A binder for this site on the polymerase nucleotidyl transferase domain-containing protein has to satisfy several kinds of chemistry at once. Aspartates and arginines lie close to aromatic side chains and exposed stretches of backbone, so covering the nonpolar surface also means finding partners for polar groups that would otherwise be solvated by water.

The target sequence is: MAMTEEGLIEEAGRRLTAAAPDADIILFGSRARGEARPDSDLDLLVIEPDFARRGEEYGRLRKELRGLDVAIDLVIYRRREAEEWGDVPGSFLNRVLGEGRVLAGT

The starting design, a 68-residue minibinder with two helices joined by a loop, is: MSEREKRLKEIYDKGAAKIKQARKAVYALEGELGSKESDEDNAMYDALISQLDIMFAELQAAYMKALQ

Modelled complex:
Amino acid sequence: MAMTEEGLIEEAGRRLTAAAPDADIILFGSRARGEARPDSDLDLLVIEPDFARRGEEYGRLRKELRGLDVAIDLVIYRRREAEEWGDVPGSFLNRVLGEGRVLAGT
Amino acid sequence: MSEREKRLKEIYDKGAAKIKQARKAVYALEGELGSKESDEDNAMYDALISQLDIMFAELQAAYMKALQ
Repeated sequence: MAMTEEGLIEEAGRRLTAAAPDADIILFGSRARGEARPDSDLDLLVIEPDFARRGEEYGRLRKELRGLDVAIDLVIYRRREAEEWGDVPGSFLNRVLGEGRVLAGT
Repeated sequence: MSEREKRLKEIYDKGAAKIKQARKAVYALEGELGSKESDEDNAMYDALISQLDIMFAELQAAYMKALQ
């Protein structure tokens, strides 16, 4: 049986929390806005306290999401970057934080 | 939503999706370097992500202006 949309969201959040327990994890995009089509990406933002190299950290988290039956768009930021961009009107991060649904974090 | 607003949203959504794909490409290209990535390489990839954030903001501003 195929997993429901909400089940896929919750499973993705669980895997990301296990891989990055100190991160804020935010669903964004059409699914967060209630405008999703069945084939829409699952758009996920992960804000971590820090990481050394973005591409390596992306690959690490991407590996944990393998096998989910949905196209996943994963975006990662350091907390300092989120603080820098989060208040910049019109920026990508400003929009995501304004529309997003928190799946995990403090 | 009016027909004009739906058309503009479709145009905006297509542009935003291309910026999203460019971000994925940056992640993938940096990931191929692995331990060979210098500090200068890392700074270049971080700068590319920042430039994509700027492009996203400008695209959204243009979309919002068209909606007026």

All structures and binding outcomes described here come from computational prediction of the complex, not from measurement. Each round alters the best design so far, the incumbent, and the variant replaces it only by ranking higher.

The first round makes the substitution F56Q in the binder's second helix, and the variant is predicted to bind about as strongly as the start. The phenylalanine rests against target S91, F92 and R95. Glutamine keeps S91 and F92, while binder Y12 takes up contact with R95, which may offset the loss of the ring. The starting design remains the incumbent.

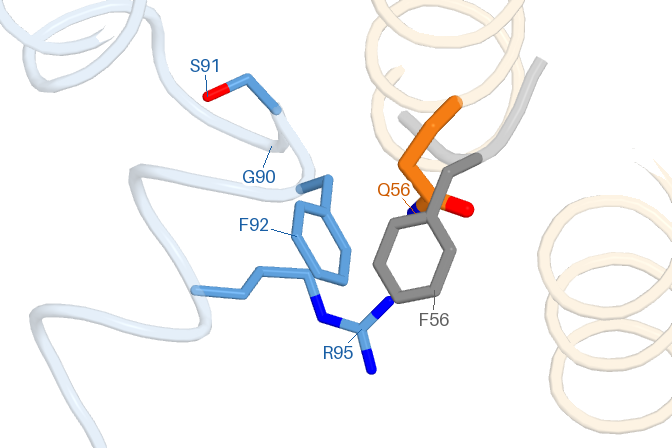
F56Q is shown with the old side chain in gray, the new one in orange, and target G90, S91, F92 and R95 in blue. Here and below, any dashes link polar atoms that lie close in one sampled model; the discussion ignores those that don't recur across predictions.

Carrying D39P, early in the second helix, the binder forms a modelled interaction weaker than the incumbent's. The aspartate makes a salt bridge with target R53, whereas the proline variant cannot be placed reliably. Proline removes the charge and restricts the backbone, and either could be responsible. D39 is retained.

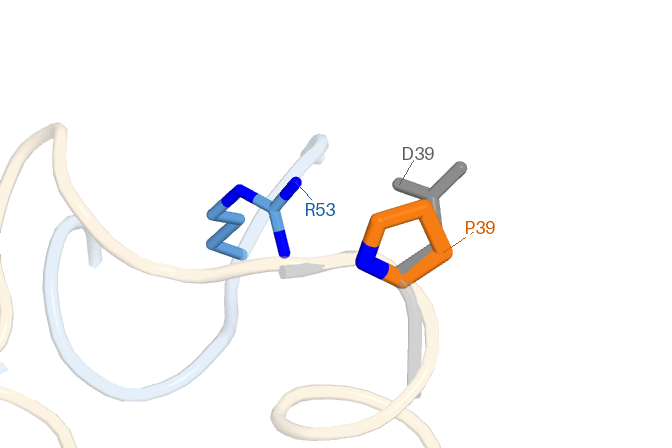
D39P is shown near target R53, with the variant laid onto the earlier design's pose.

For the Q60Y variant, altered late in the second helix, predicted binding improves. Glutamine only grazes target G90, while tyrosine lies against it. Glycine leaves its backbone exposed, and a flat ring plausibly covers that surface well. Elsewhere, binder Y12 gains a hydrogen bond to target R95 and binder A57 meets target S91, although binder R23 leaves target F92. Q60Y is carried forward.

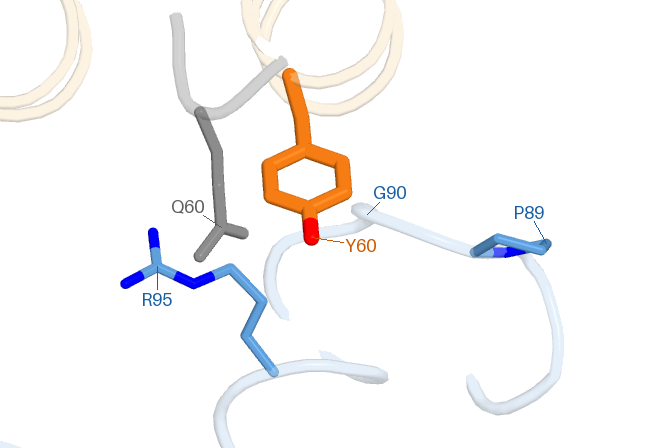
Q60Y is shown with target P89, G90 and R95.

F56Q is next set against this new incumbent, and its computed binding is superior. Here the phenylalanine contacts target S91 and F92, while glutamine keeps S91 and hydrogen bonds to the backbone of G90. Binder R23 regains target F92, and binder E37 gains hydrogen bonds to the backbone of target G55 and E56. Since the same substitution was neutral before, its value appears to depend on Y60, about one helical turn away. It joins the incumbent.

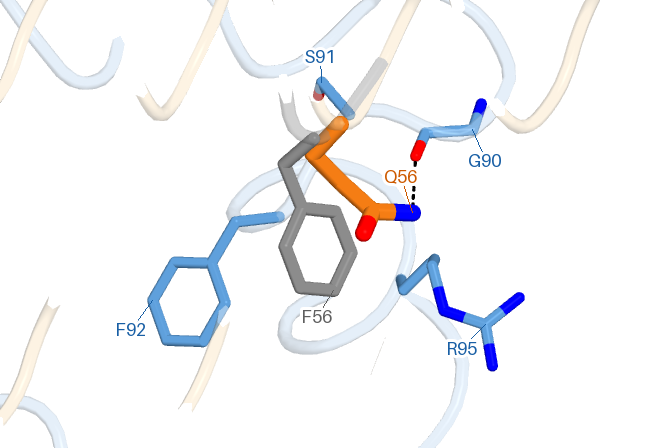
F56Q is shown with target G90, S91, F92 and R95.

The variant combining G34R in the loop with N42Q in the second helix is predicted to bind far less strongly. The glycine brushes target E56, and arginine finds no stable partner. Glutamine still touches target R53 but lacks the asparagine's hydrogen bonds to the backbone of target A52 and R54. Binder E37 also loses its bonds to target G55 and E56, and binder E30 its contact with target R54. The loss cannot be assigned to either substitution, and neither is kept.

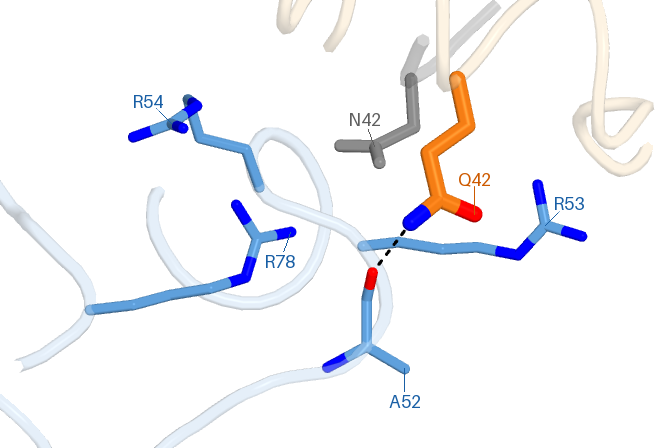
N42Q is shown with target A52, R53, R54 and R78.

With N42E alone, the binder's predicted interaction is weaker than the incumbent's. Glutamate likewise stays against target R53 without bonding to the backbone of A52 and R54. Binder E37 loosens its hold on target R53 and E56, and binder D53 stops packing against target Y77. Glutamine and glutamate are each a methylene longer than asparagine, suggesting that this backbone calls for a short amide. N42 stays.

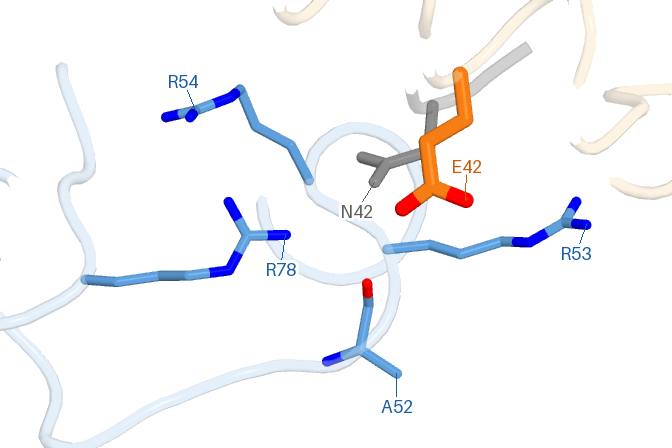
N42E is shown with target A52, R53, R54 and R78.

For S50Y, in the middle of the second helix, modelled binding improves. Serine scarcely reaches target W85, whereas tyrosine packs against it, and binder D53 gains a hydrogen bond to the same tryptophan. The larger ring probably covers the indole and may steady it for that bond. This variant becomes the incumbent.

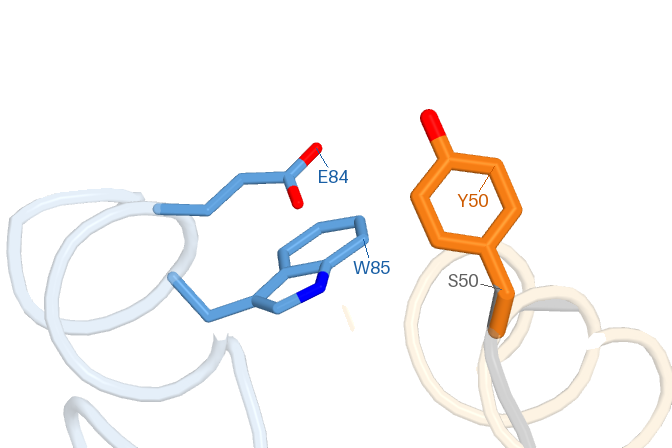
S50Y is shown beside target E84 and W85.

The loop variant E37N is compared with the incumbent, and its predicted binding is inferior. Glutamate lies against target R53 and hydrogen bonds to the backbone of G55 and E56. Asparagine keeps only the bond from its own backbone to R53, perhaps because it is too short for the others. A new backbone bond from binder S38 to target R53 apparently does not compensate, and the substitution is dropped.

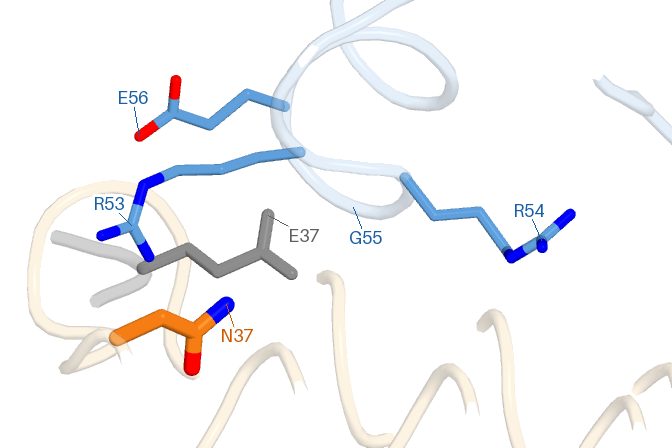
E37N is shown with target R53, R54, G55 and E56.

The D53T variant, altered in the second helix, is expected to bind far less strongly. The binder's aspartate both hydrogen bonds to and rests against target Y77 and W85. With threonine there is no dependable placement, so the explanation rests on what is removed: a carboxylate seems well suited to the hydroxyl and indole NH donors of these rings. The aspartate is retained.

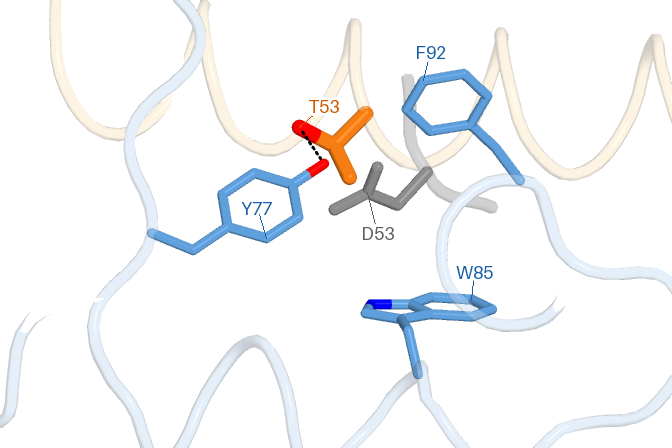
D53T is shown with target Y77, W85 and F92.

Carrying Y27N in the first helix, the binder forms a predicted interaction that roughly matches the incumbent's. Tyrosine contacts target R54, Y58 and V75 and hydrogen bonds to the backbone of I76, while asparagine touches only Y58. The contacts do not explain why so much can be lost at so little cost. The incumbent keeps Y27.

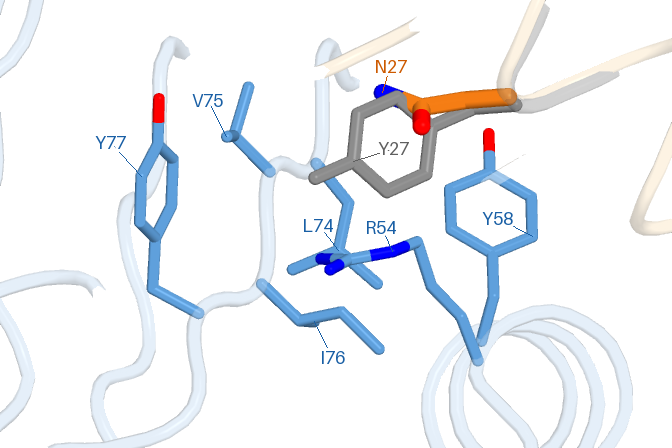
Y27N is shown among target R54, Y58, V75 and I76.

For the variant pairing Y12I in the first helix with A57Q in the second, computed binding deteriorates sharply. The tyrosine's marginal contacts with target G90 and R95 disappear, and glutamine meets target V88 where alanine met S91. Binder E37 loses its bonds to target G55 and E56, although binder S38 and I49 gain contacts with target R53 and Y77, respectively. Crowding at binder position 57 is possible, but the pair does not isolate it, and both are discarded.

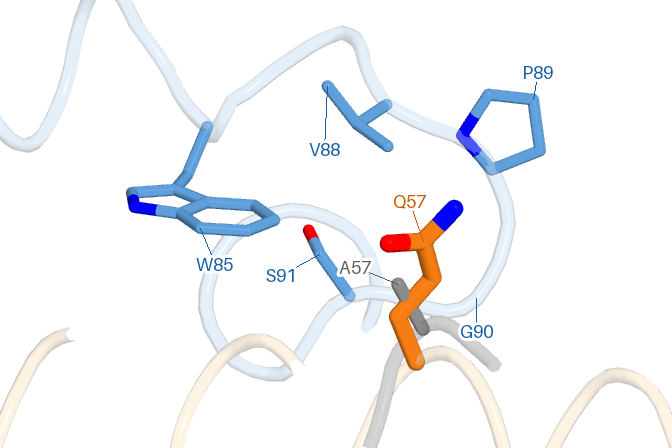
A57Q is shown with target W85, V88, P89, G90 and S91.

When K24R, in the first helix, is set against the incumbent, its modelled binding is inferior. Lysine forms a salt bridge with target D41 and lies against D73. Arginine preserves these contacts and adds a salt bridge to D73, yet binder E37 loses its bonds to target G55 and E56. The bulkier group may shift the binder, so that a local gain is paid for elsewhere. K24 stays.

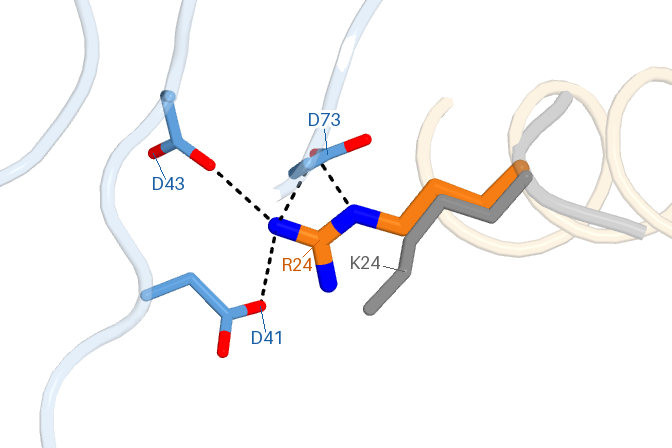
K24R is shown with target D41, D43 and D73.

The variant with S38A in the loop and D46V in the second helix is predicted to bind far less strongly, and is set aside. The serine only skims target R53, but the aspartate forms salt bridges with target R54 and R78, despite the like charge of E81 nearby. Losing those bridges is a plausible cause, although the variant's position on the target is uncertain and neither substitution is tested alone.

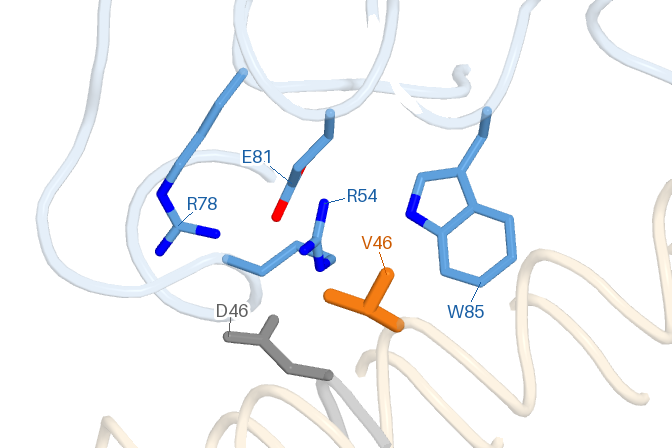
D46V is shown with target R54, R78, E81 and W85.

With E37P in the loop, the binder's computed interaction is weaker than the incumbent's. Proline preserves the backbone bond to target R53 and touches E56, but its ring cannot accept the glutamate's hydrogen bonds from G55 and E56. Binder D53 also loses its bond to target W85. As with asparagine, the lost contacts seem to go without adequate replacement, and the incumbent stands.

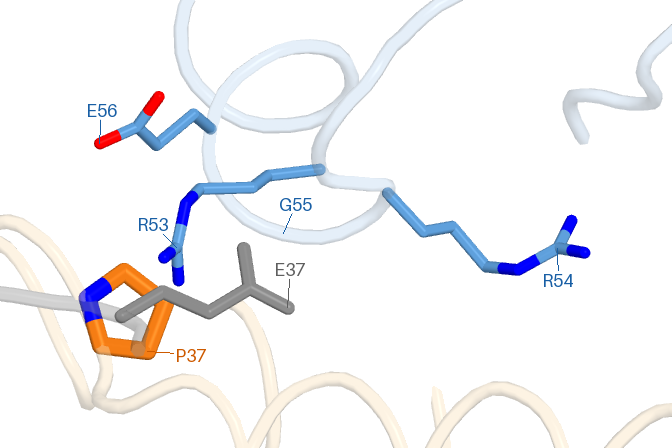
E37P is shown with target R53, R54, G55 and E56.

For Y60T, in the second helix, predicted binding deteriorates greatly. Tyrosine covers target P89 and G90. Threonine still touches G90 and hydrogen bonds to its backbone, but it leaves P89, and binder Q56 loses its own bond to G90. Together with the earlier glutamine, this suggests that a broad ring suits this target loop better than a smaller polar group. Y60 is retained.

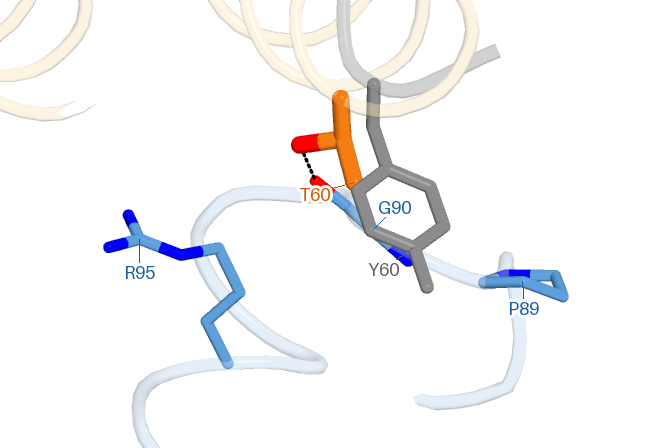
Y60T is shown with target P89, G90 and R95.

The D46Y variant is weighed against the incumbent, and its modelled binding is inferior. Tyrosine lies against target E81 and removes the like-charge pairing there, but gives up the salt bridges to R54 and R78. Binder E30 and Y45 make new polar contacts with target R54, as does binder Y50 with target E84, while binder D53 loses its bond to target W85. Pairing with the arginines appears to outweigh the repulsion, and D46 stays.

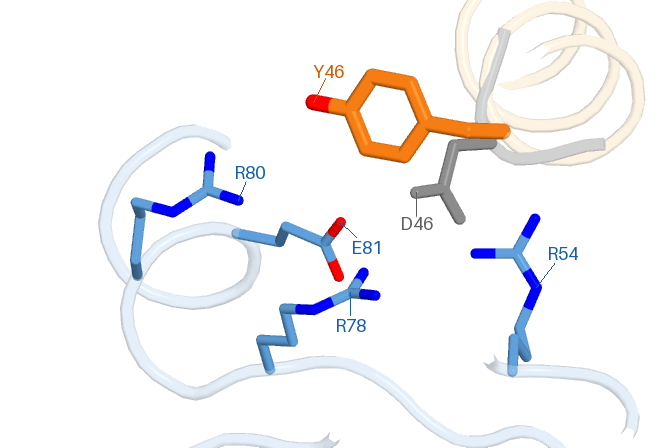
D46Y is shown with target R54, R78, R80 and E81.

The I54K variant, altered in the second helix, is expected to bind about as strongly as the incumbent. Isoleucine sits against target W85, which lysine hardly reaches. Binder Y50 and D53 already engage that tryptophan, perhaps making this contact dispensable. The substitution is not adopted.

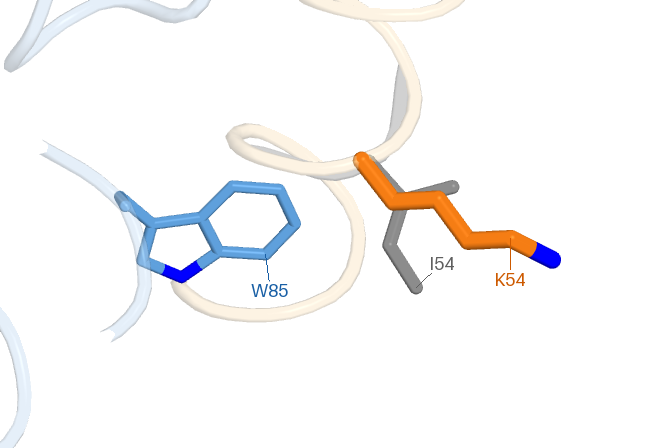
I54K is shown beside target W85.

Carrying E30V in the first helix and E37A in the loop, the binder forms a stronger predicted interaction than the incumbent. Valine packs against target Y58, replacing the glutamate's contacts with R54 and G55, including a hydrogen bond to the G55 backbone. Alanine makes no lasting contact, but binder N42 now bonds to the backbone of target G55, binder S35 meets target E56, and binder Y12 bonds to target R95. Such replacements may explain why losing E37 is tolerated here, unlike with asparagine or proline. Neither substitution can be credited alone, and both are carried forward.

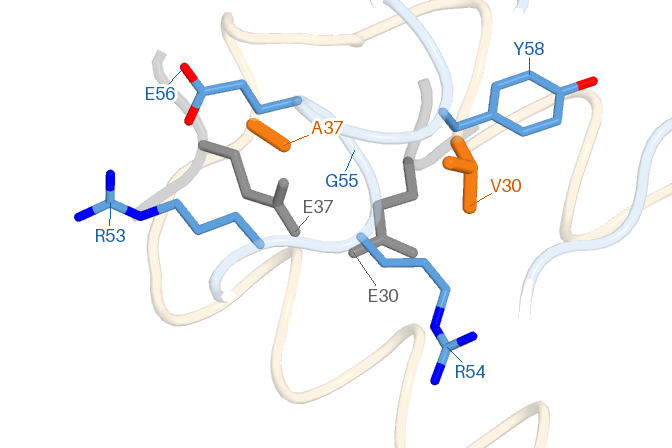
E30V and E37A are shown with target R53, R54, G55, E56 and Y58.

For A16L, in the first helix, computed binding improves. Alanine has no steady partner, and leucine just reaches target R95. Binder Q56 gains contact with target F92 but loses its bond to G90, and binder Y12 loses its bond to target R95. Leucine may fill space at the edge of the interface, though the contacts do not clearly explain the gain. A16L is kept.

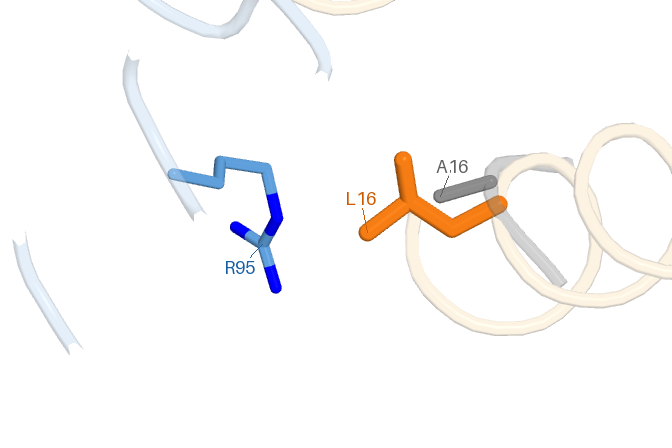
A16L is shown near target R95.

The best design overall carries A16L, E30V, E37A, S50Y, F56Q and Q60Y. It ranks far above the start in predicted binding, and its interface is modelled with confidence.

Its sequence is: MSEREKRLKEIYDKGLAKIKQARKAVYALVGELGSKASDEDNAMYDALIYQLDIMQAELYAAYMKALQ

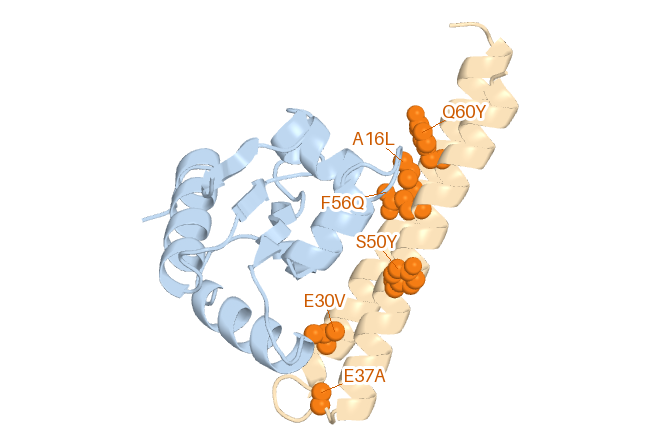
The whole final complex is shown with the target in pale blue, the binder in pale orange, and side chains that differ from the start as orange spheres.

The predictions favor a binder whose second helix combines short polar side chains with well-placed aromatic rings. The polar positions are D39 for target R53, N42 for the target backbone around R54, D46 for target R54 and R78, and D53 for target Y77 and W85. Tyrosine is favored at binder position 50, against target W85, and at position 60, over target P89 and G90. With Y60 present, glutamine is preferred to phenylalanine at binder position 56.

On the first helix, the models prefer leucine to alanine at position 16 and lysine to arginine at position 24, opposite target D41. They also favor valine at position 30, against target Y58, when paired with alanine at loop position 37. Binder K20 pairs with target D43 but is never varied, while binder Y27 and I54 each tolerate the one replacement tried. The changes to avoid are lengthening N42, replacing the aspartates named above, exchanging Y60 for a smaller polar residue, and giving up hydrogen bonds to the backbone of target G55 and E56 without compensating contacts.